# Designing an antibody Fv against SH3 domain binding glutamate rich protein like 2

The target is SH3 domain binding glutamate rich protein like 2.

Target sequence: MVIRVFIASSSASVAIKKRQQDVVRFLEANRIEFEEVDITMSEEKRQWMYKNIPEDRQPAQGNPLPPQIFSDDRYCGVSSCCGCHWMIY

Starting Fv, numbered sequentially along each chain: VH: EVQLLESGGGLVQPGGSLRLSCAASGFTFSEYVMNWVRQAPGKGLEWVSSIFSRGNTAYYADSLKGRFTISRDNSKNTLYLQMNSLRAEDTAVYYCARSDKLAFDIWGQGTLVTVSS VL: QSVLTQPPSASGTPGQRVTISCTGTSSLSGSGMDVSWYQQLPGTAPKLLIYGNNKRPSGVPNRFSGSKSGTSASLAISGLRSEDFADYYCGTFDFSGMQTVFGGGTRLEIK

Folding the sequences together gives this model.
């Protein structure tokens, strides 16, 4: 079992950056082992993230935004910030 | 041994304010997320607020409507809850709790807050 | 918002085994996040019994065990004793609000 946190290291959105930091810091302070998966420069990692969120949790418009949390392949949820935008490289 | 000790509870009128404290000992306080959890008389547990280990980020239950402020002083190993604009529904025992492994592994004994006219 | 549902009460006799259920709403059904269990003896603070769905902290007897399947979790107590009379709460962490959600609690009576 591996907890994976999908993040974008080069996000233009202050809200997304803060949300990513909060998730990572929270997991660290709870002694949870996890791996960060940076999607900024990897189309493969972005596409995996987009496809593995259950359909009933997908956004109404556009692609899912980081952070996104998985336990192996099971979706653990997202704290998406509605209206937040960031650039993917 | 690891201990949490709450204080500052009491009787207060609606609209009033109280500040709760929680003294921590027996562990490195600055390395843990700390929480307040409350329990109204005869009711279940309700998470109130969390503050991250460095004190720079905090989260609150939506039901508080911005009336409470969590803070910590890592140099004094103390957690605080400033409660303003108190209402009757805030009457509860307030517990200080430490997060570990996404659970609350250490709890204080609680301090009673009664909001009544 | 997320809801964890527990039966309001449960009962058993000394020596028996009882289970207490904790069922999440559909918003928690896809969550991979762990369930924790807390015991609250009359007039005392809650105490952690189970974390990570099925792990016991040091000092918690092995007659307490936990499991999770899908949206449902269970606390099992074997070899019931009179001192097991307490309220039992499940809890889980919800990243959407960086919050812990508790079930409504189950009062366990020993007859």
């Amino acid at each position: 079992m591996v907890i994976r946190v999908f993040i974008a290291s080069s996000s233009a959105s202050v809200a997304i950056k803060k949300r990513q930091q909060d998730v990572v810091r929270f997991l660290e302070a709870n002694r949870i082992e996890f791996e960060e998966v940076d999607i900024t420069m990897s189309e493969e990692k972005r596409q995996w993230m987009y496809k593995n969120i259950p359909e009933d949790r997908q956004p109404a418009q556009g692609n899912p935004l980081p952070p996104q949390i998985f336990s192996d392949d099971r979706y653990c949820g997202v704290s998406s910030c509605c209206g937040c935008h960031w650039m993917i490289y | 041994e690891v201990q949490l000790l709450e204080s500052g509870g009491g009787l207060v009128q609606p609209g009033g304010s109280l500040r709760l404290s929680c003294a921590a000992s027996g562990f490195t306080f600055s390395e843990y997320v700390m929480n307040w959890v409350r329990q109204a008389p005869g009711k279940g547990l309700e998470w109130v607020s969390s503050i991250f280990s460095r004190g720079n980020t905090a989260y609150y239950a939506d039901s508080l409507k911005g009336r409470f402020t969590i803070s910590r002083d890592n140099s004094k190993n103390t957690l605080y809850l400033q409660m303003n604009s108190l209402r009757a529904e805030d009457t509860a025992v307030y517990y200080c709790a430490r997060s570990d492994k996404l659970a609350f592994d250490i709890w204080g004994q609680g301090t009673l807050v009664t909001v009544s006219s | 918002q997320s809801v964890l549902t527990q039966p309001p009460s449960a009962s058993g006799t000394p020596g028996q085994r009882v289970t207490i259920s904790c069922t999440g709403t559909s918003s928690l059904s896809g969550s991979g996040m762990d369930v924790s269990w807390y015991q609250q003896l009359p007039g005392t603070a809650p105490k952690l019994l189970i974390y990570g769905n099925n792990k016991r902290p040091s000092g918690v007897p092995n007659r307490f065990s936990g499991s999770k399947s899908g949206t449902s979790a269970s606390l099992a107590i074997s070899g019931l004793r009179s001192e097991d009379f307490a309220d039992y709460y499940c809890g889980t962490f919800d990243f959407s609000g960086m919050q812990t959600v508790f079930g409504g609690g189950t009062r366990l009576e020993i007859k």

All structures and all gains or losses in binding described here are computer predictions, and none has been checked by experiment.

Trial 1. Methionine goes in place of heavy-chain Ser99, which only grazes target Ala29 and Asn30. The modelled interaction is essentially unchanged, so the starting design remains the current lead. Methionine reaches target Phe26 and Asn30, but the pose shifts and heavy-chain Tyr59 loses its hydrogen bond to target Asp22. Gains and losses may cancel.

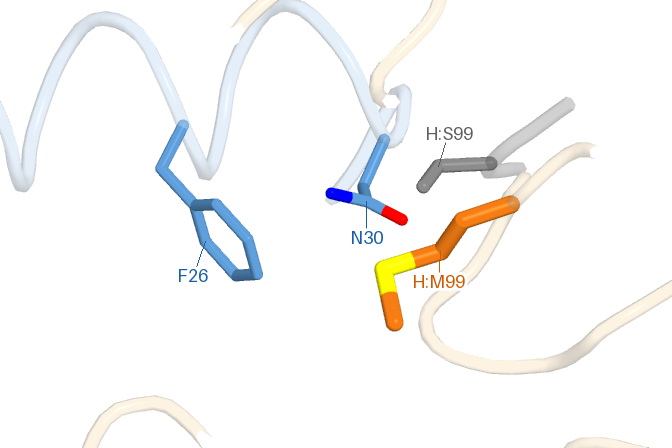
Methionine in place of heavy-chain Ser99, with the old side chain gray, the new one orange, and target Phe26 and Asn30 blue. Dashes in these pictures mark polar contacts in a single prediction; only those that persist from model to model count as bonds in the text.

Trial 2. Light-chain Gly32 lies at the edge of target Ser71, Tyr75 and Cys76. With valine in its place, the design scores level with the current lead, and the change is dropped. Valine merely brushes target Arg74, probably burying too little surface to matter.

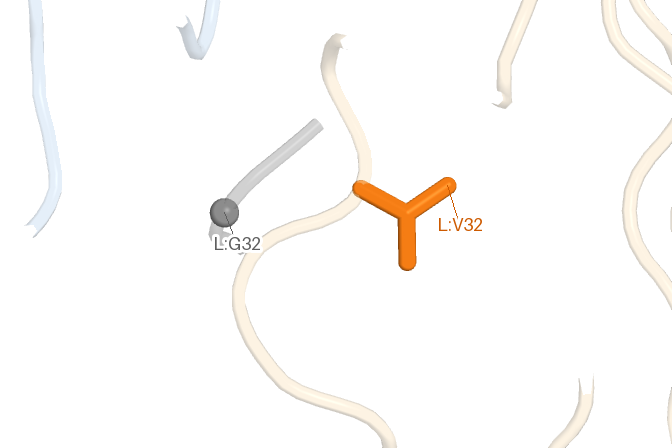
Valine in place of light-chain Gly32, with the old binder overlaid on the new pose and no target residue near enough to draw.

Trial 3. The change is isoleucine in place of light-chain Asp34, which has no stable contact with the target. The modelled interaction gets stronger, and this design becomes the current lead. Isoleucine rests against target Met1, a nonpolar side chain that likely suits a hydrocarbon neighbour better than a carboxylate. The backbones of light-chain Ser26 and Gly32 also gain hydrogen bonds to target Arg57 and Tyr75, respectively, while light-chain Met33 leaves target Cys76.

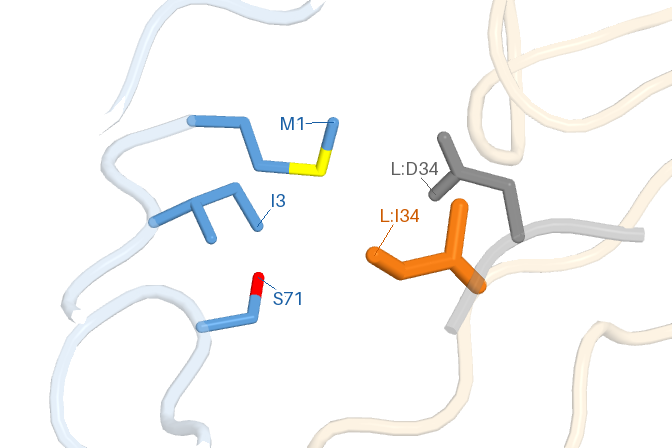
Isoleucine in place of light-chain Asp34, with target Met1, Ile3 and Ser71.

Trial 4. The heavy chain receives glutamate in place of Tyr32, which lies against target Arg31, and asparagine in place of Asp100, which skims target Asn30 and Arg31. The light chain receives tryptophan in place of Phe95, which contacts target Leu27, Ile69 and Cys76, and arginine in place of Met98, which contacts target Val23 and Phe26. By the model, this design is far less likely to bind, and it is discarded. No reliable pose emerges, so its contacts cannot be read. A charge at the nonpolar site of Met98, or extra bulk at that of Phe95, could be costly, but neither is tested alone.

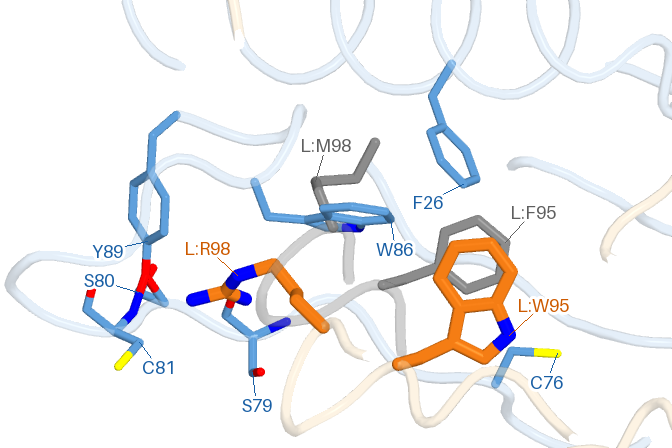
Tryptophan and arginine in place of light-chain Phe95 and Met98, with target Phe26, Cys76, Ser79, Ser80, Cys81, Trp86 and Tyr89.

Trial 5. The light chain takes asparagine in place of both Leu28 and Ser96, and phenylalanine in place of Met98. Leu28 lightly touches target Arg57 and Cys76, Ser96 grazes target Val78, and Met98 sits against target Val23 and Phe26. Predicted binding holds steady, and the current lead stays. Asn28 finds no lasting partner, the Asn96 backbone hydrogen-bonds to target Arg19, and Phe98 extends its reach to target Asp22. Heavy-chain Phe52, Thr57 and Tyr59 lose contacts, perhaps offsetting these gains.

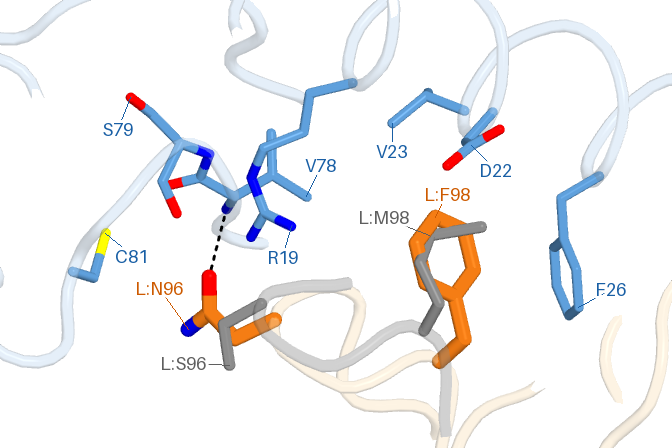
Phenylalanine and asparagine in place of light-chain Met98 and Ser96, with target Arg19, Asp22, Val23, Phe26, Val78, Ser79 and Cys81.

Trial 6. Tryptophan goes in place of heavy-chain Phe52, which contacts target Asp22, Arg25 and Phe26. With it come methionine in place of heavy-chain Ser99, near target Ala29 and Asn30, and asparagine in place of light-chain Ser96, near target Val78. The design scores above the current lead and replaces it, carrying all three changes forward. Trp52 covers target Asp22 and Phe26, Met99 meets target Phe26 and Asn30, and Asn96 hydrogen-bonds to target Arg57 and the Val78 backbone. Heavy-chain Asp100 gains a salt bridge to target Arg31, and heavy-chain Arg54 no longer sits near the like charge of target Arg25, although heavy-chain Thr57 and Tyr59 lose hydrogen bonds. Better enclosure of Phe26 and better charge pairing plausibly help. Met99 alone was neutral earlier, and no single change can be credited.

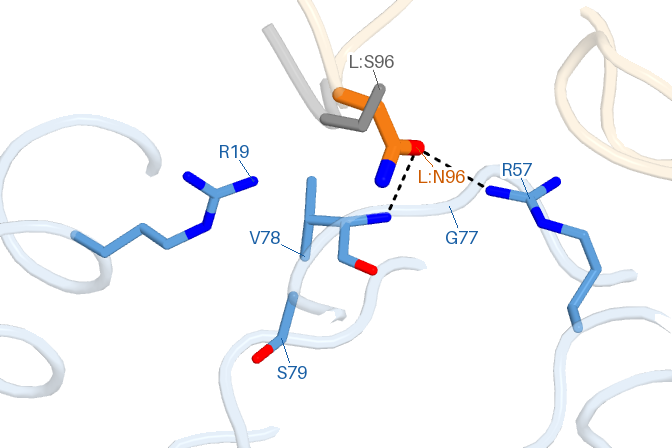
Asparagine in place of light-chain Ser96, with target Arg19, Arg57, Gly77, Val78 and Ser79.

Trial 7. Phenylalanine is tried alone in place of light-chain Met98, which now touches target Phe26. The modelled interaction is about as strong as before, and the change is not kept. The ring adds contact with target Val23, but either nonpolar side chain seems to serve here.

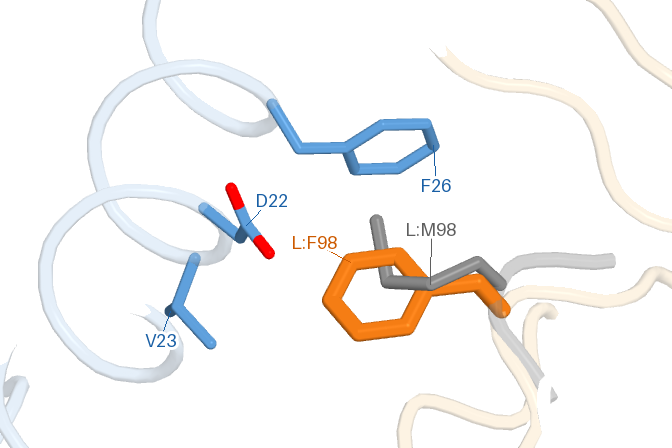
Phenylalanine in place of light-chain Met98, with target Asp22, Val23 and Phe26.

Trial 8. Histidine goes in place of heavy-chain Leu102, which nestles among target Phe26, Asn30 and Ile32 and hydrogen-bonds to Asn30 through its backbone. The modelled interaction gets much weaker, and leucine stays. The model cannot place the variant with confidence. Because this change stands alone, it shows that the position is sensitive: a flat, polar ring probably fits poorly where a branched hydrocarbon lay between nonpolar groups.

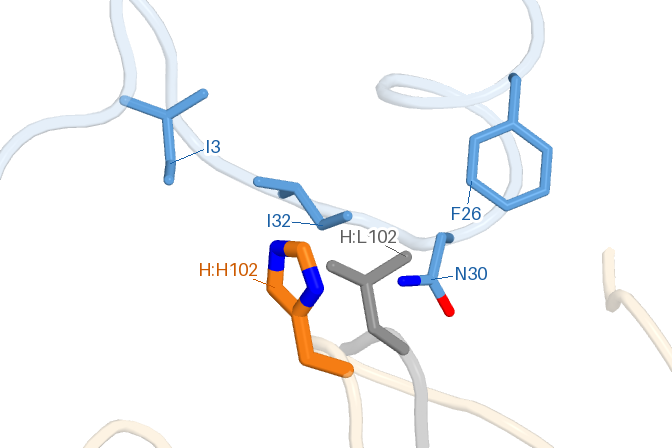
Histidine in place of heavy-chain Leu102, with target Ile3, Phe26, Asn30 and Ile32.

Trial 9. Light-chain Gly97 has no consistent partner on the target. Glutamate in its place scores about the same, leaving the current lead as it is. The new side chain only skirts target His85 and probably remains mostly in solvent.

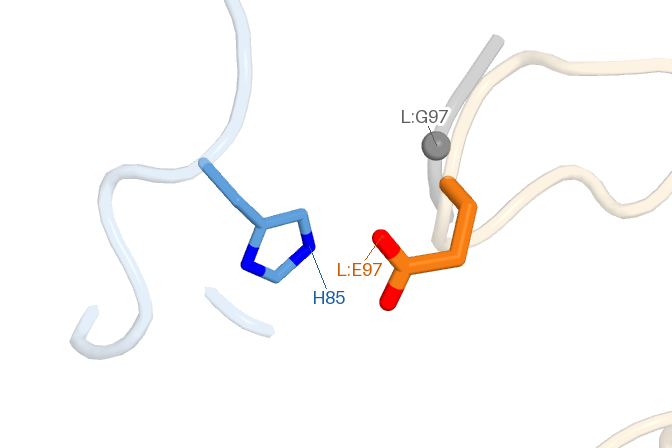
Glutamate in place of light-chain Gly97, with target His85.

Trial 10. Isoleucine goes in place of both heavy-chain Val33 and light-chain Phe93, and phenylalanine in place of light-chain Met98. All three old residues contact target Phe26. Asparagine also goes in place of light-chain Leu28, whose backbone hydrogen-bonds to target Arg57. The result is more likely to bind, by the model, and becomes the current lead with all four changes. Ile33 reaches target Ala29 as well as Phe26, Ile93 keeps hold of Phe26, and Phe98 spans target Asp22, Val23 and Phe26. Asn28 makes no steady contact, and light-chain Asn96 loses its bond to target Val78. A closer nonpolar fit around Phe26 is a reasonable explanation. Phe98 and Asn28 appeared in neutral trials, which points toward the isoleucines without isolating either.

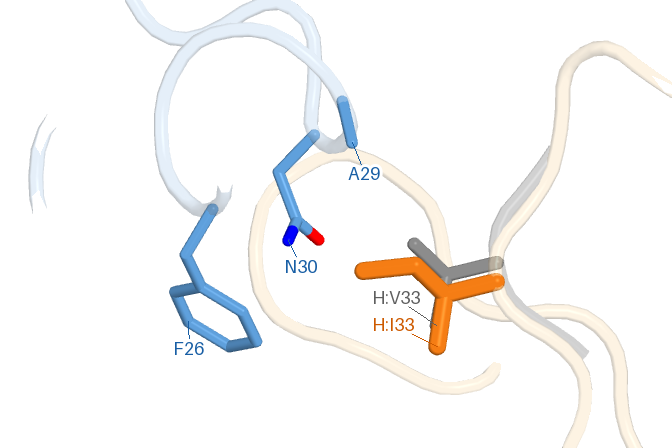
Isoleucine in place of heavy-chain Val33, with target Phe26, Ala29 and Asn30.

Trial 11. The change is isoleucine in place of light-chain Gly30, which does not engage the target. Predicted binding hardly moves, and glycine is retained. Isoleucine finds no partner either, while light-chain Ser31 and Gly32 lose their contacts with target Arg74 and Tyr75. This edge of the interface may contribute little.

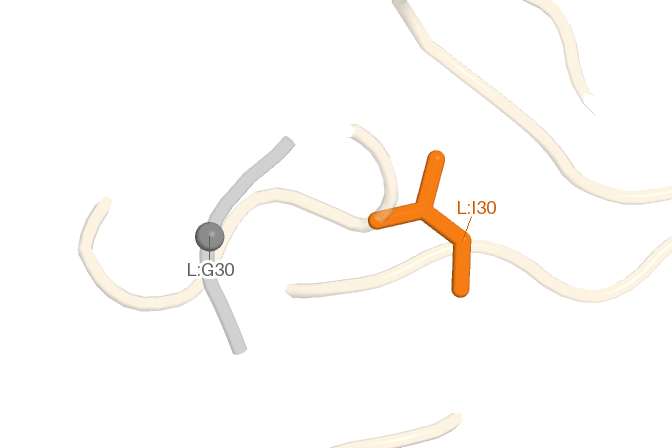
Isoleucine in place of light-chain Gly30, with the old binder overlaid on the new pose and no target residue within drawing range.

Trial 12. Leucine goes in place of heavy-chain Trp52, which covers target Asp22 and Phe26. The light chain takes tryptophan in place of Gly52, which grazes target Met1, and in place of Phe98, which contacts target Asp22, Val23 and Phe26. It also takes methionine in place of Phe95, which sits among target Phe26, Leu27, Ile69, Cys76 and Val78. The design scores far below the current lead and is set aside. Light-chain Trp52 reaches target Met1, Ile3 and Ile32, but light-chain Ile34 loses target Met1 and Ser71. Heavy-chain Leu52 keeps only target Phe26, light-chain Met95 keeps only target Ile69 and Cys76, and light-chain Trp98 trades target Asp22 for Ile69. The new contacts likely fail to make up for the lost packing, though the blame cannot be divided.

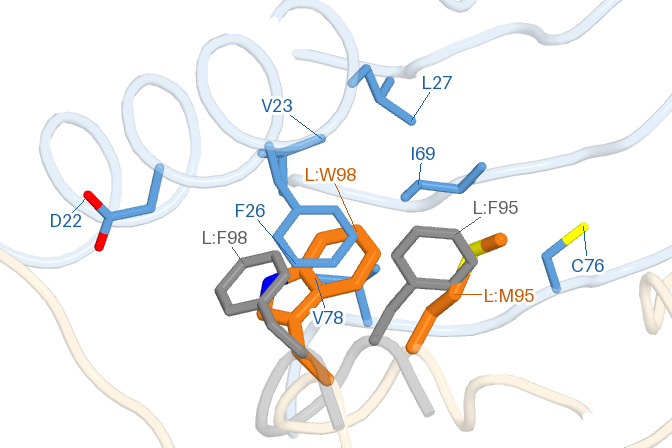
Methionine and tryptophan in place of light-chain Phe95 and Phe98, with target Asp22, Val23, Phe26, Leu27, Ile69, Cys76 and Val78.

Trial 13. The light chain takes asparagine in place of the unengaged Gly30, arginine in place of Ser31, which touches target Arg74, and aspartate in place of both Phe95 and Asn96. Phe95 fills the nonpolar patch around target Leu27 and Ile69, while Asn96 brushes target Arg19, Val78 and their neighbours. The modelled interaction weakens sharply, and none of the changes is kept. Polar contacts do form: Asn30 makes a backbone hydrogen bond with target Tyr75, and Asp95 makes one with target Val78 and a salt bridge to target Arg57. Arg31 pairs with target Asp56 but approaches the like-charged Arg57, which Asp96 only skims. Exposed salt bridges often yield little because water competes for the charges, so they probably cannot replace the burial of Phe95. The other changes may share the cost.

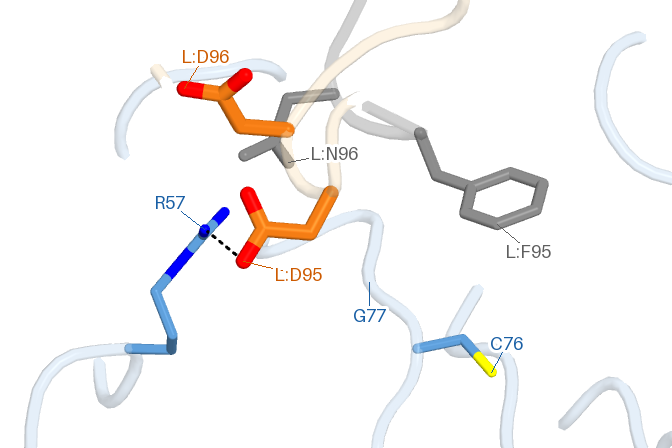
Aspartate in place of light-chain Phe95 and Asn96, with target Arg57, Cys76 and Gly77 and the old binder overlaid on the new pose.

Trial 14. Methionine goes in place of heavy-chain Tyr59, which leans on target Trp86. The design is about equally likely to bind, by the model, and tyrosine stays. Methionine holds no steady contact, suggesting that the contact with Trp86 is dispensable.

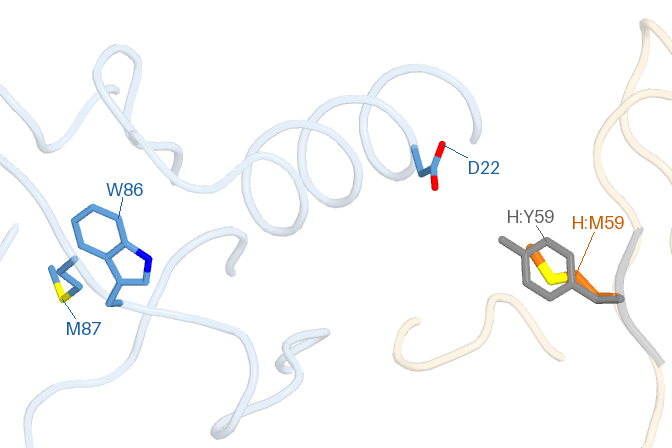
Methionine in place of heavy-chain Tyr59, with target Asp22, Trp86 and Met87.

Trial 15. The heavy chain takes serine in place of Tyr32, glutamine in place of Ile33 and alanine in place of Met99. These old residues contact, in turn, target Arg31, target Phe26 and Ala29, and target Phe26 and Asn30. Leucine also goes in place of light-chain Phe98, which spans target Asp22, Val23 and Phe26. The design scores below the current lead and is not adopted. Ser32 loses target Arg31, Gln33 exchanges its packing for a hydrogen bond to target Asn30, Ala99 scarcely reaches Asn30, and Leu98 loses target Val23. Heavy-chain Glu31 also loses its backbone hydrogen bond to target Arg31. Together, the smaller or more polar side chains probably leave the target helix less well covered.

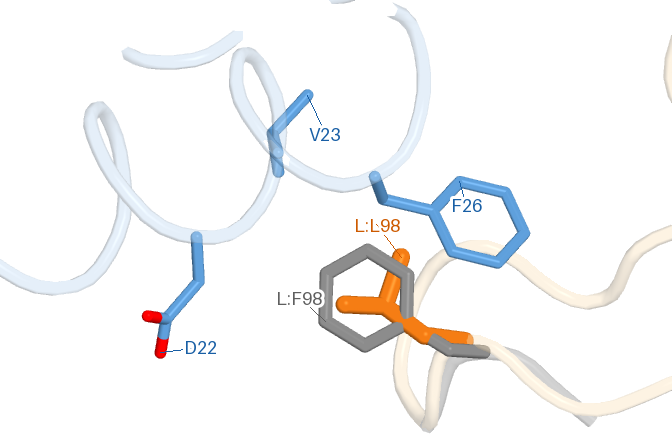
Leucine in place of light-chain Phe98, with target Asp22, Val23 and Phe26.

The best design overall comes from trial 10. It scores far above the start and has a confidently predicted interface. It carries heavy-chain Ile33, Trp52 and Met99, and light-chain Asn28, Ile34, Ile93, Asn96 and Phe98.

Final sequence: VH: EVQLLESGGGLVQPGGSLRLSCAASGFTFSEYIMNWVRQAPGKGLEWVSSIWSRGNTAYYADSLKGRFTISRDNSKNTLYLQMNSLRAEDTAVYYCARMDKLAFDIWGQGTLVTVSS VL: QSVLTQPPSASGTPGQRVTISCTGTSSNSGSGMIVSWYQQLPGTAPKLLIYGNNKRPSGVPNRFSGSKSGTSASLAISGLRSEDFADYYCGTIDFNGFQTVFGGGTRLEIK

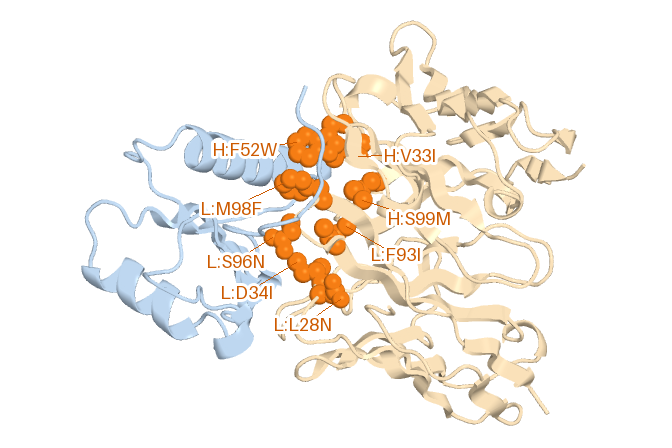
The whole final complex, with the target pale blue, the binder pale orange and the side chains that differ from the start as orange spheres.

For this target, the predictions favor a close nonpolar enclosure of its helical Phe26, supplied by heavy-chain Ile33, Trp52, Met99 and Leu102 and light-chain Ile93, Phe95 and Phe98. Leu102 has the most direct support, since histidine there is enough to cause a large predicted loss. Phenylalanine appears to suit light-chain position 95, facing target Leu27, Ile69, Cys76 and Val78. Designs with tryptophan, methionine or aspartate there all score far lower, though each carries other changes. Light-chain position 98 accepts methionine or phenylalanine, and position 34 favors isoleucine over aspartate beside target Met1 and Ile3.

Polar contacts in the favored design centre on target Asn30 and Arg31, through the backbones of heavy-chain Glu31, Lys101 and Leu102 and a salt bridge from heavy-chain Asp100, with heavy-chain Tyr32 lying against Arg31. The single changes tried at light-chain positions 30, 32 and 97 and heavy-chain position 59 make little predicted difference. The predictions argue against shrinking several central side chains at once, or trading their nonpolar packing for charges and hydrogen bonds.